Engineer: The target is a four helix bundle protein from Planctomycetota: MGGKDFEELEVYQVGRRFRRAIYALSRSLPEAERFVLAQQMRRAALSVTNNIAEGHGIYTFKQNIAYLHRSRGGVCELRGDLNACEDEGYASEEQLQPLRAMAVRLTKLIDGYIRYLRARMNDS

The starting nanobody, numbered sequentially along its chain, is: QVQLQESGGGSVQAGGSLTLSCAASGYTGRIKATGWFRQAPGKENEGVAAIHTADGDTTYADSVKGRFTISRDNAKDTVYLRMNSLKPEDTAIYYCASLIFNRRTLSSRYYWGQGTQVTVSS

Predicted starting complex, target first:
């Protein structure tokens, strides 16, 4: 019955909700954006959750933390994409605020999980 | 100070080939993706192809699939569009554009080249 424990992590569950919200926003962008901004948003969102899942499957704390840093970087890049959406007038503040709040929460969860893993690594 | 320099445009007969280049310089941050766009007289700007830096994945417009290939030379910060089996309908000004993320400002912005003409004669 292995293979589902990363799905129980709060960081993964919040990341999954964030990815769904980013995908929804990306579909509302102008057609020309499907080649660059919209596709980049979807790729980064998928990468966030995939890195959490892949890191969780690694046997070493050090490697898991490296994957979580990649996820954190992806969240940061998505915040930049939300700013691009605002600058181009593709989304209102009302649409963007929930996504920005999710990005902040997800960053805090990733950082907390990294701290937990580092404490476990040092206690070993 | 960001510059995207296109080159390789010109005139060819139908069935011919051209390769466009887009060289990036003067940027701070990370190029997330680079795409080629085109605008024919009297038509809207349309996406042609894009390549994404992190995984090298590509996207093509249906009208160019199987004929055009986008690629990136990481060492030179240059993106290429190889255009084979050109048709008169491919005649347009071709622009490259890069989406560049700046970690300091937490902002992604598009930067555009000046365009290069491609003309395909019957």
């Amino acid at each position: 019955m292995g293979g589902k424990d990363f799905e129980e992590l709060e960081v993964y569950q919040v990341g999954r909700r964030f990815r769904r919200a980013i995908y929804a926003l990306s579909r509302s962008l102008p057609e020309a954006e499907r080649f660059v901004l919209a596709q980049q948003m979807r790729r980064a969102a998928l990468s966030v959750t995939n890195n959490i899942a892949e890191g969780h499957g690694i046997y070493t704390f050090k490697q898991n933390i490296a994957y979580l840093h990649r996820s954190r970087g992806g969240v940061c890049e998505l915040r930049g994409d939300l700013n691009a959406c605002e600058d181009e007038g593709y989304a209102s503040e009302e649409q963007l605020q929930p996504l920005r709040a999710m990005a902040v929460r997800l960053t805090k969860l990733i950082d907390g999980y990294i701290r937990y893993l580092r404490a476990r690594m040092n206690d070993s | 100070q960001v510059q995207l320099q296109e080159s390789g445009g010109g005139s060819v007969q139908a069935g011919g080939s051209l390769t466009l280049s887009c060289a990036a310089s003067g940027y701070t941050g990370r190029i997330k993706a680079t795409g080629w766009f085109r605008q024919a007289p009297g038509k809207e700007n349309e996406g042609v192809a894009a390549i994404h830096t992190a995984d090298g994945d590509t996207t093509y417009a249906d009208s160019v699939k199987g004929r055009f290939t986008i690629s990136r030379d990481n060492a030179k910060d240059t993106v290429y569009l190889r255009m084979n089996s050109l048709k008169p309908e491919d005649t347009a000004i071709y622009y490259c554009a890069s989406l560049i993320f700046n970690r300091r400002t937490l902002s992604s912005r598009y930067y555009w080249g000046q365009g290069t003409q491609v003309t395909v004669s019957s």

Analyst: All structures and binding effects here are computed, not measured.

Engineer: Is binding worse or better with F101Q and S107D in the nanobody's CDR3?

Analyst: Worse, by prediction. Neither the start nor this candidate has a reliable pose, so contacts cannot say why.

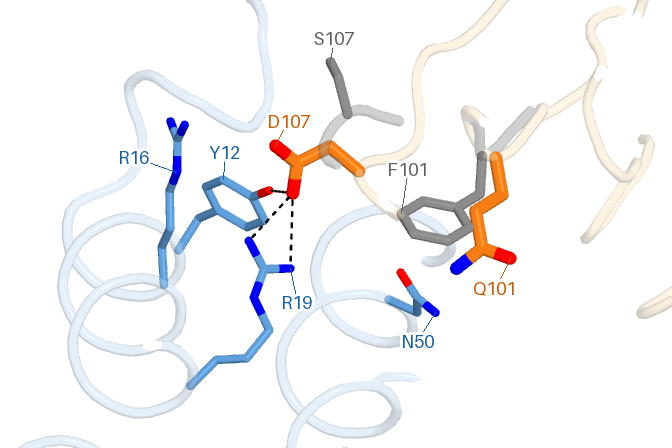
F101Q and S107D near target Y12, R16 and R19, old binder overlaid on the new pose, with old side chains gray, new ones orange and target residues blue. These views use one predicted model apiece and draw its polar contacts as dashes; the text follows the consensus of the predictions, so the two can differ.

Engineer: Would L106A with Y110T, also in CDR3, hurt the binder's grip?

Analyst: No, predicted binding holds about steady. A106's backbone hydrogen-bonds to target N83 and T110 grazes target E33, but the start remains the parent sequence.

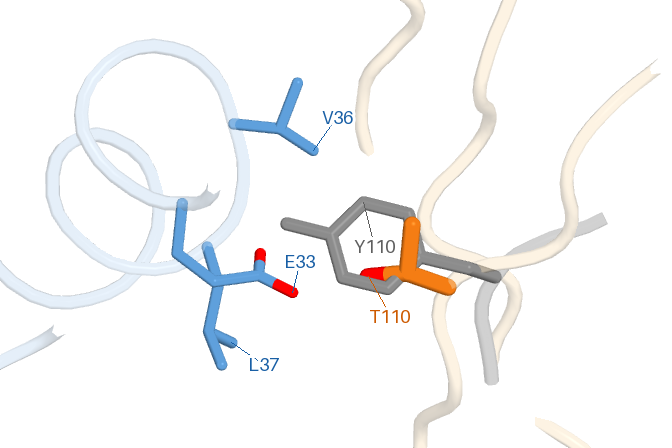
Y110T beside target E33, V36 and L37.

Engineer: Give me a call on A50L and D55N in CDR2: keep, cut, or indifferent?

Analyst: Cut; predicted binding worsens. One adds bulk and the other removes a charge, but without a dependable pose the cause is unclear.

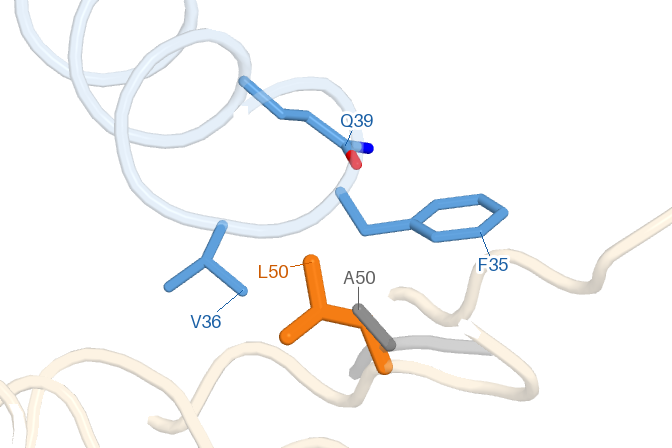
A50L near target F35, V36 and Q39.

Engineer: Do L106R and S107L in CDR3 make binding worse or better?

Analyst: Worse, as modelled. The placement again stays uncertain, leaving no contacts to interpret.

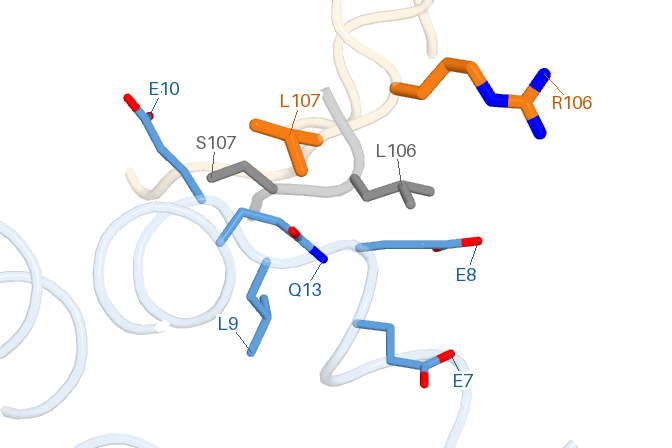
L106R and S107L near target E7, E8 and E10, old binder overlaid on the new pose.

Engineer: Would A54R and T59Y in CDR2 weaken binding?

Analyst: No, they are predicted to improve it, and this becomes the parent sequence. A defined pose appears, with Y59 packing against target F35 and Q39 and hydrogen-bonding to Q39 and R43. Tyrosine's ring and hydroxyl plausibly suit this partly greasy, partly polar patch. R54 has no stable contact, though the mutations aren't tested separately.

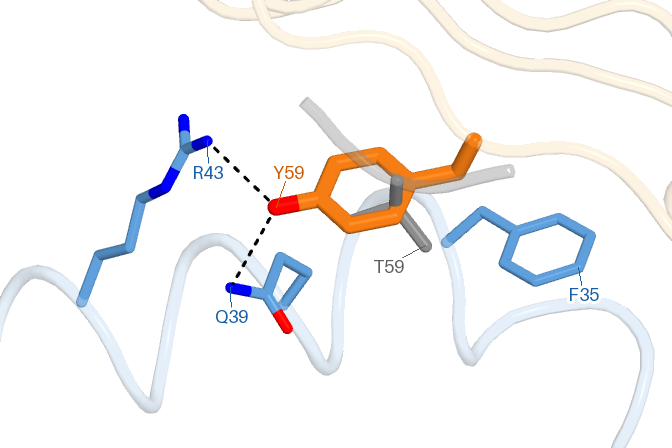
T59Y beside target F35, Q39 and R43.

Engineer: Keep or cut A50V in CDR2 with F101M in CDR3?

Analyst: Cut; predicted binding falls sharply and the pose becomes unreliable. A50 rested against target F35, while F101 only brushed target E77. Valine may crowd a spot that fits alanine, but methionine could contribute too.

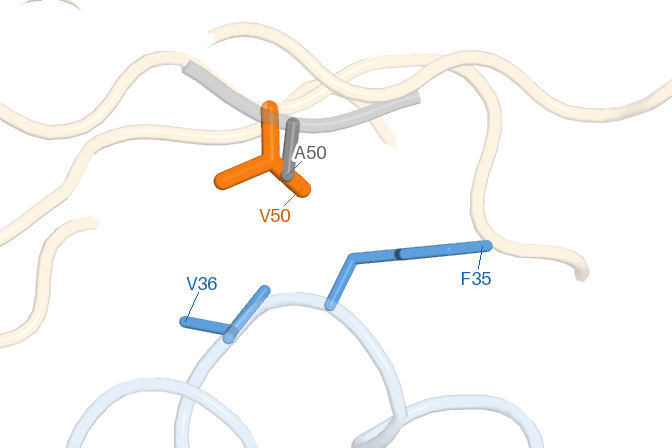
A50V near target F35 and V36.

Engineer: Worse or better with K32L in CDR1 and H52F in CDR2?

Analyst: Better in the prediction, so both carry forward. L32 gives up lysine's salt bridge to target D81 and packs on target Q40 and E77. F52 loses histidine's hydrogen bonds but still lies against target V36, Q39, Q40 and R43. Nonpolar packing may suit these spots, since even polar side chains have carbon stems. Elsewhere, binder R54 gains a hydrogen bond to target S47, while Y59 loses those to Q39 and R43.

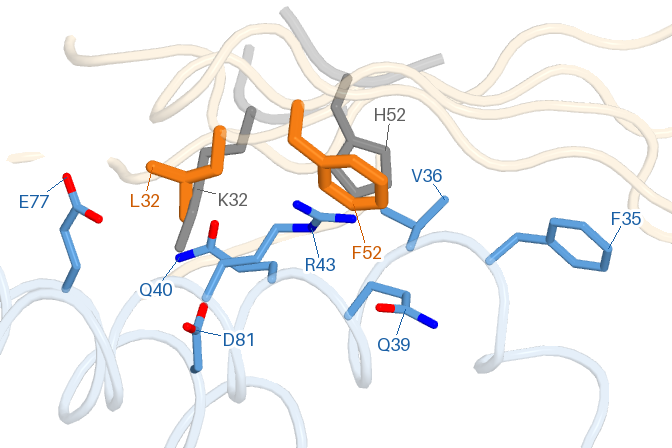
K32L and H52F among target V36, Q40, R43, E77 and D81.

Engineer: Would R54H and D55T in CDR2 loosen the grip?

Analyst: Yes, modelled binding weakens. R54 formed a salt bridge with target E77, and D55 with target R43. Neither replacement holds a contact, and binder D57 loses its bridge to R43 too. Matching charges probably matters here.

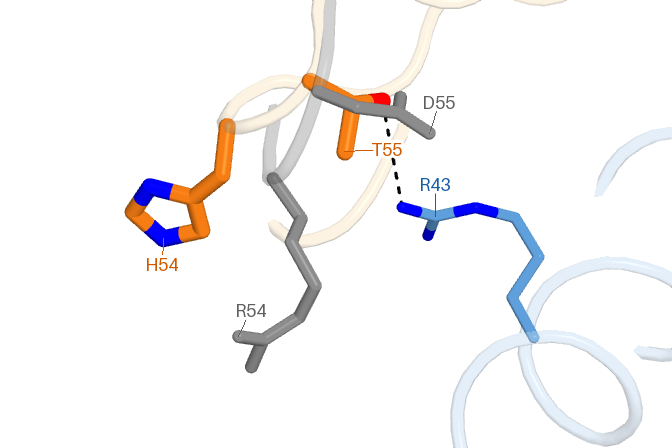
R54H and D55T near target R43, old binder overlaid on the new pose.

Engineer: Your call on R30K in CDR1 with F101L in CDR3?

Analyst: Keep both; predicted binding improves. K30 preserves the salt bridge to target E77. L101 packs only on E77, whereas phenylalanine also covered target C76 and G80. Binder R54 gains a hydrogen bond to target R70's backbone, and binder S107 one to target D87, so the benefit may be indirect.

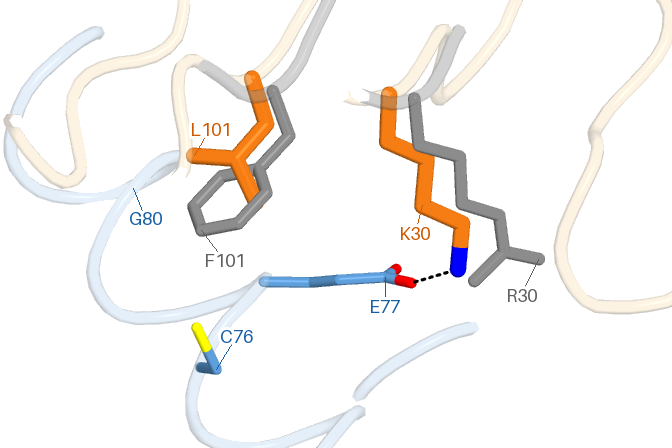
R30K and F101L with target C76, E77 and G80.

Engineer: Is binding worse or better with F52S in CDR2 and Y110I in CDR3?

Analyst: Far worse, by prediction. Serine loses all of F52's packing, presumably being too small to cover that patch. I110 merely grazes target E33 and L37, where tyrosine packed and hydrogen-bonded. Either loss could contribute.

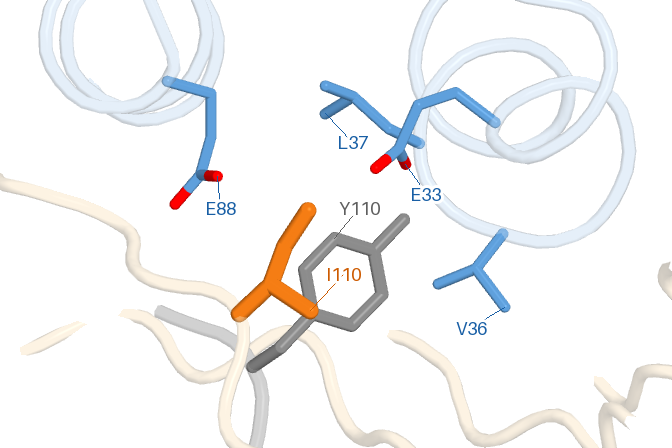
Y110I beside target E33, V36 and L37.

Engineer: Would F52I and R54S in CDR2 hurt?

Analyst: Yes, predicted binding drops steeply, and no trustworthy pose remains. Branched isoleucine may not replace a flat ring, and serine lacks the charge and reach that linked R54 to target S47, R70 and E77.

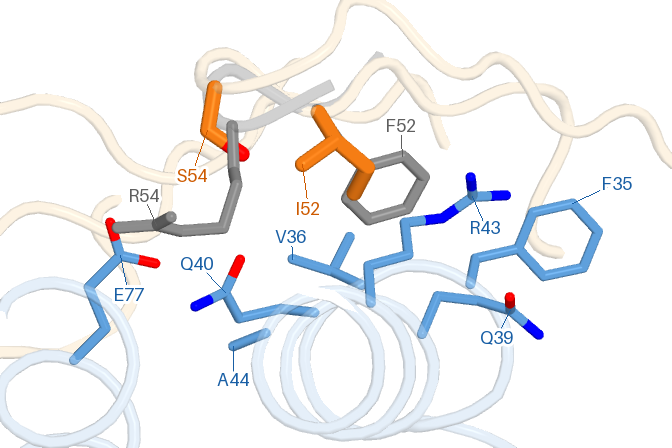
R54S and F52I near target Q40, R43 and E77, variant overlaid on the earlier pose.

Engineer: Keep, cut, or indifferent on R54F in CDR2 with S108R in CDR3?

Analyst: Cut; modelled binding is much worse and the pose uncertain. Phenylalanine cannot make R54's salt bridge. S108 sat backbone to backbone with target G80, an approach that may leave little room for arginine.

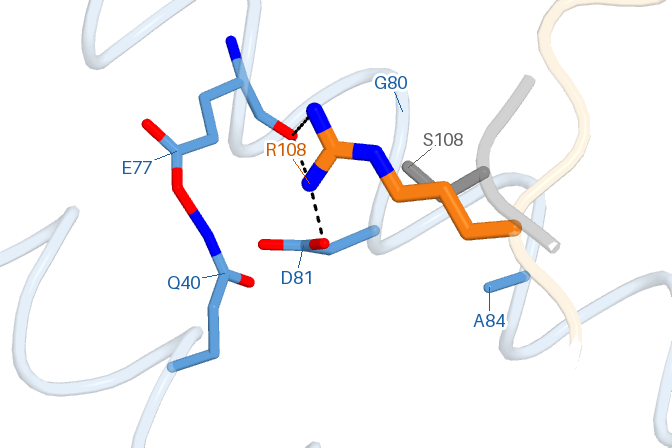
S108R near target E77, G80 and D81.

Engineer: Worse or better with D57N in CDR2 and Y110F in CDR3?

Analyst: Worse, as predicted. Neutral N57 loses the salt bridge to target R43 and hardly reaches it. F110 still packs on target V36 but lacks tyrosine's hydrogen bonds to target E33 and L37. The pairing leaves their shares unresolved.

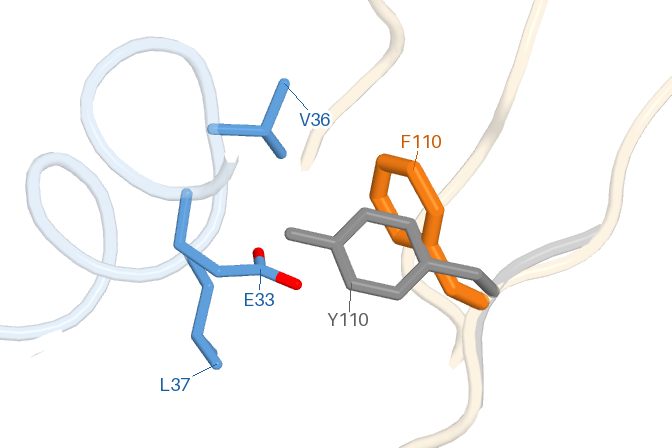
Y110F beside target E33, V36 and L37.

Engineer: Would reverting CDR2 with R54A and Y59T weaken binding?

Analyst: Yes, the predicted loss is large. A54 keeps none of arginine's contacts. T59 reaches target Q39 but loses tyrosine's hold on target R34 and F35. Both shorter side chains seem to leave useful surface uncovered.

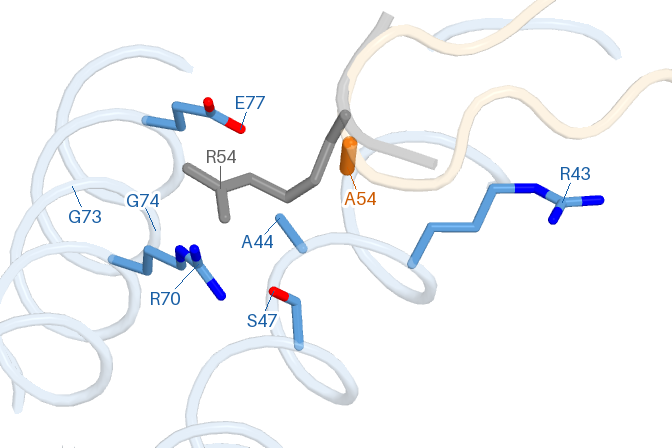
R54A near target S47, R70 and E77.

Engineer: What's the call on L106Q and Y110T in CDR3?

Analyst: Keep; predicted binding improves, making this the parent sequence. Q106 retains the backbone hydrogen bond to target N83 but loses leucine's packing on target R79, and T110 has no lasting contact. Binder T58 gains a backbone hydrogen bond to target R43, while S107 loses its bond to target D87. These contacts don't readily explain the gain, but Y110 appears dispensable, which points toward positions 52 and 57 in the earlier losses.

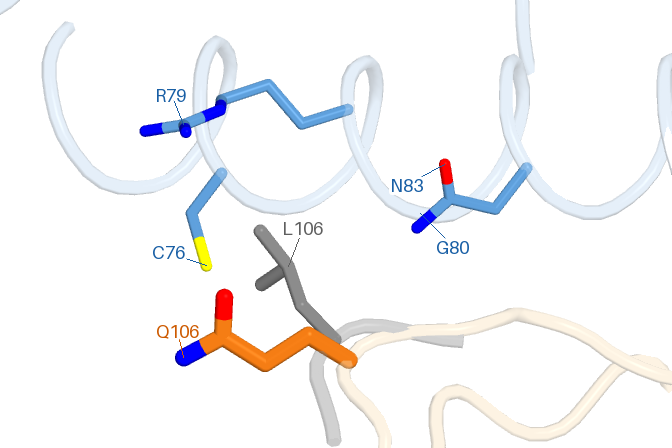
L106Q beside target R79, G80 and N83.

Engineer: Do L99F and S107N in CDR3 leave binding worse or better?

Analyst: Much worse in the model. F99 keeps leucine's packing on target V36, L37 and Q40 and adds D81 and A84, but N107 loses serine's hydrogen bond to target N83. Binder R54 and T58 also lose contacts, suggesting the added bulk shifts the whole fit.

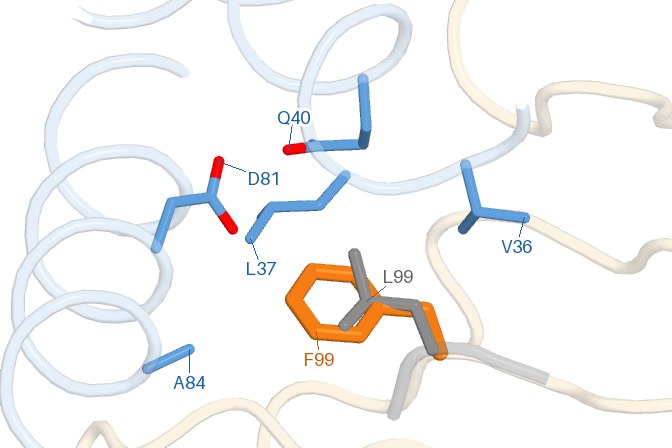
L99F among target V36, L37, Q40, D81 and A84.

Engineer: Would R54A in CDR2 with Q106L in CDR3 hurt the grip?

Analyst: Yes, predicted binding weakens, so the parent sequence stays. L106 regains packing on target R79, but A54 only brushes target E77, losing arginine's salt bridge and hydrogen bonds. That fits the other replacements of R54, though each came with a second mutation.

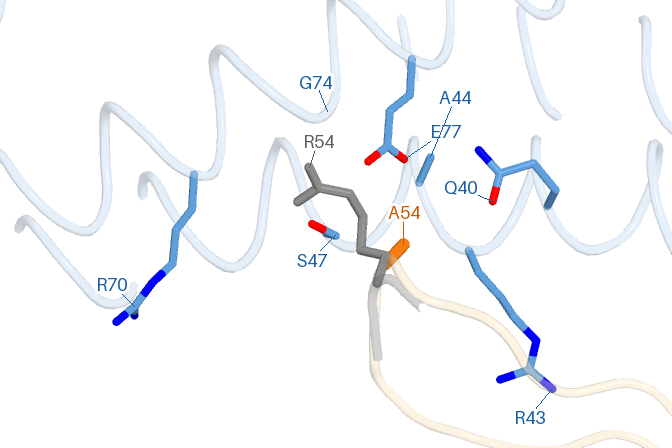
R54A near target A44, S47, R70 and E77.

Engineer: Which design is best overall?

Analyst: The one carrying R30K, K32L, H52F, A54R, T59Y, F101L, L106Q and Y110T, predicted to bind far better than the start, with a confident interface: QVQLQESGGGSVQAGGSLTLSCAASGYTGKILATGWFRQAPGKENEGVAAIFTRDGDTYYADSVKGRFTISRDNAKDTVYLRMNSLKPEDTAIYYCASLILNRRTQSSRTYWGQGTQVTVSS

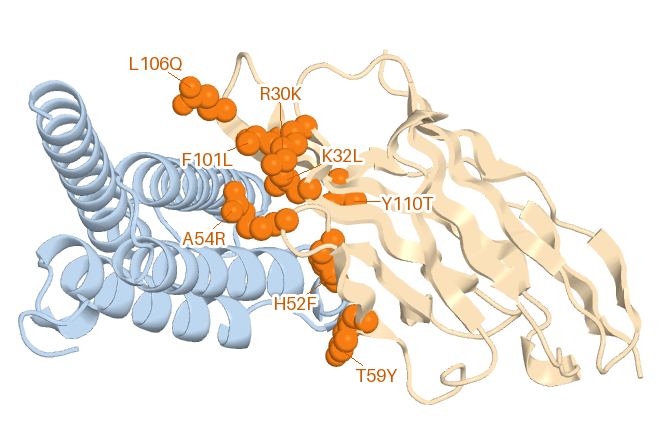
The final complex, target pale blue and binder pale orange, with side chains changed from the start as orange spheres.

Engineer: What does this target want from a binder?

Analyst: The predictions favor matched charges around a packed center. Binder R54 and K30 supply positive charge for target E77, while binder D55 and D57 supply negative charge for target R43. Aromatic rings at binder 52 and 59 cover the target's F35 to R43 stretch, supported by framework F37 and A61. Leucines at binder 32, 99 and 101 pack on target V36, L37, Q40 and E77 between them. In CDR3, Q106's backbone and small serines at 107 and 108 hydrogen-bond to target G80, D81 and N83.

With the caveat that every mutation came in a pair, the predictions argue against replacing R54, neutralizing 55 or 57, removing the rings at 52 or 59, and adding bulk at 50, 99, 107 or 108.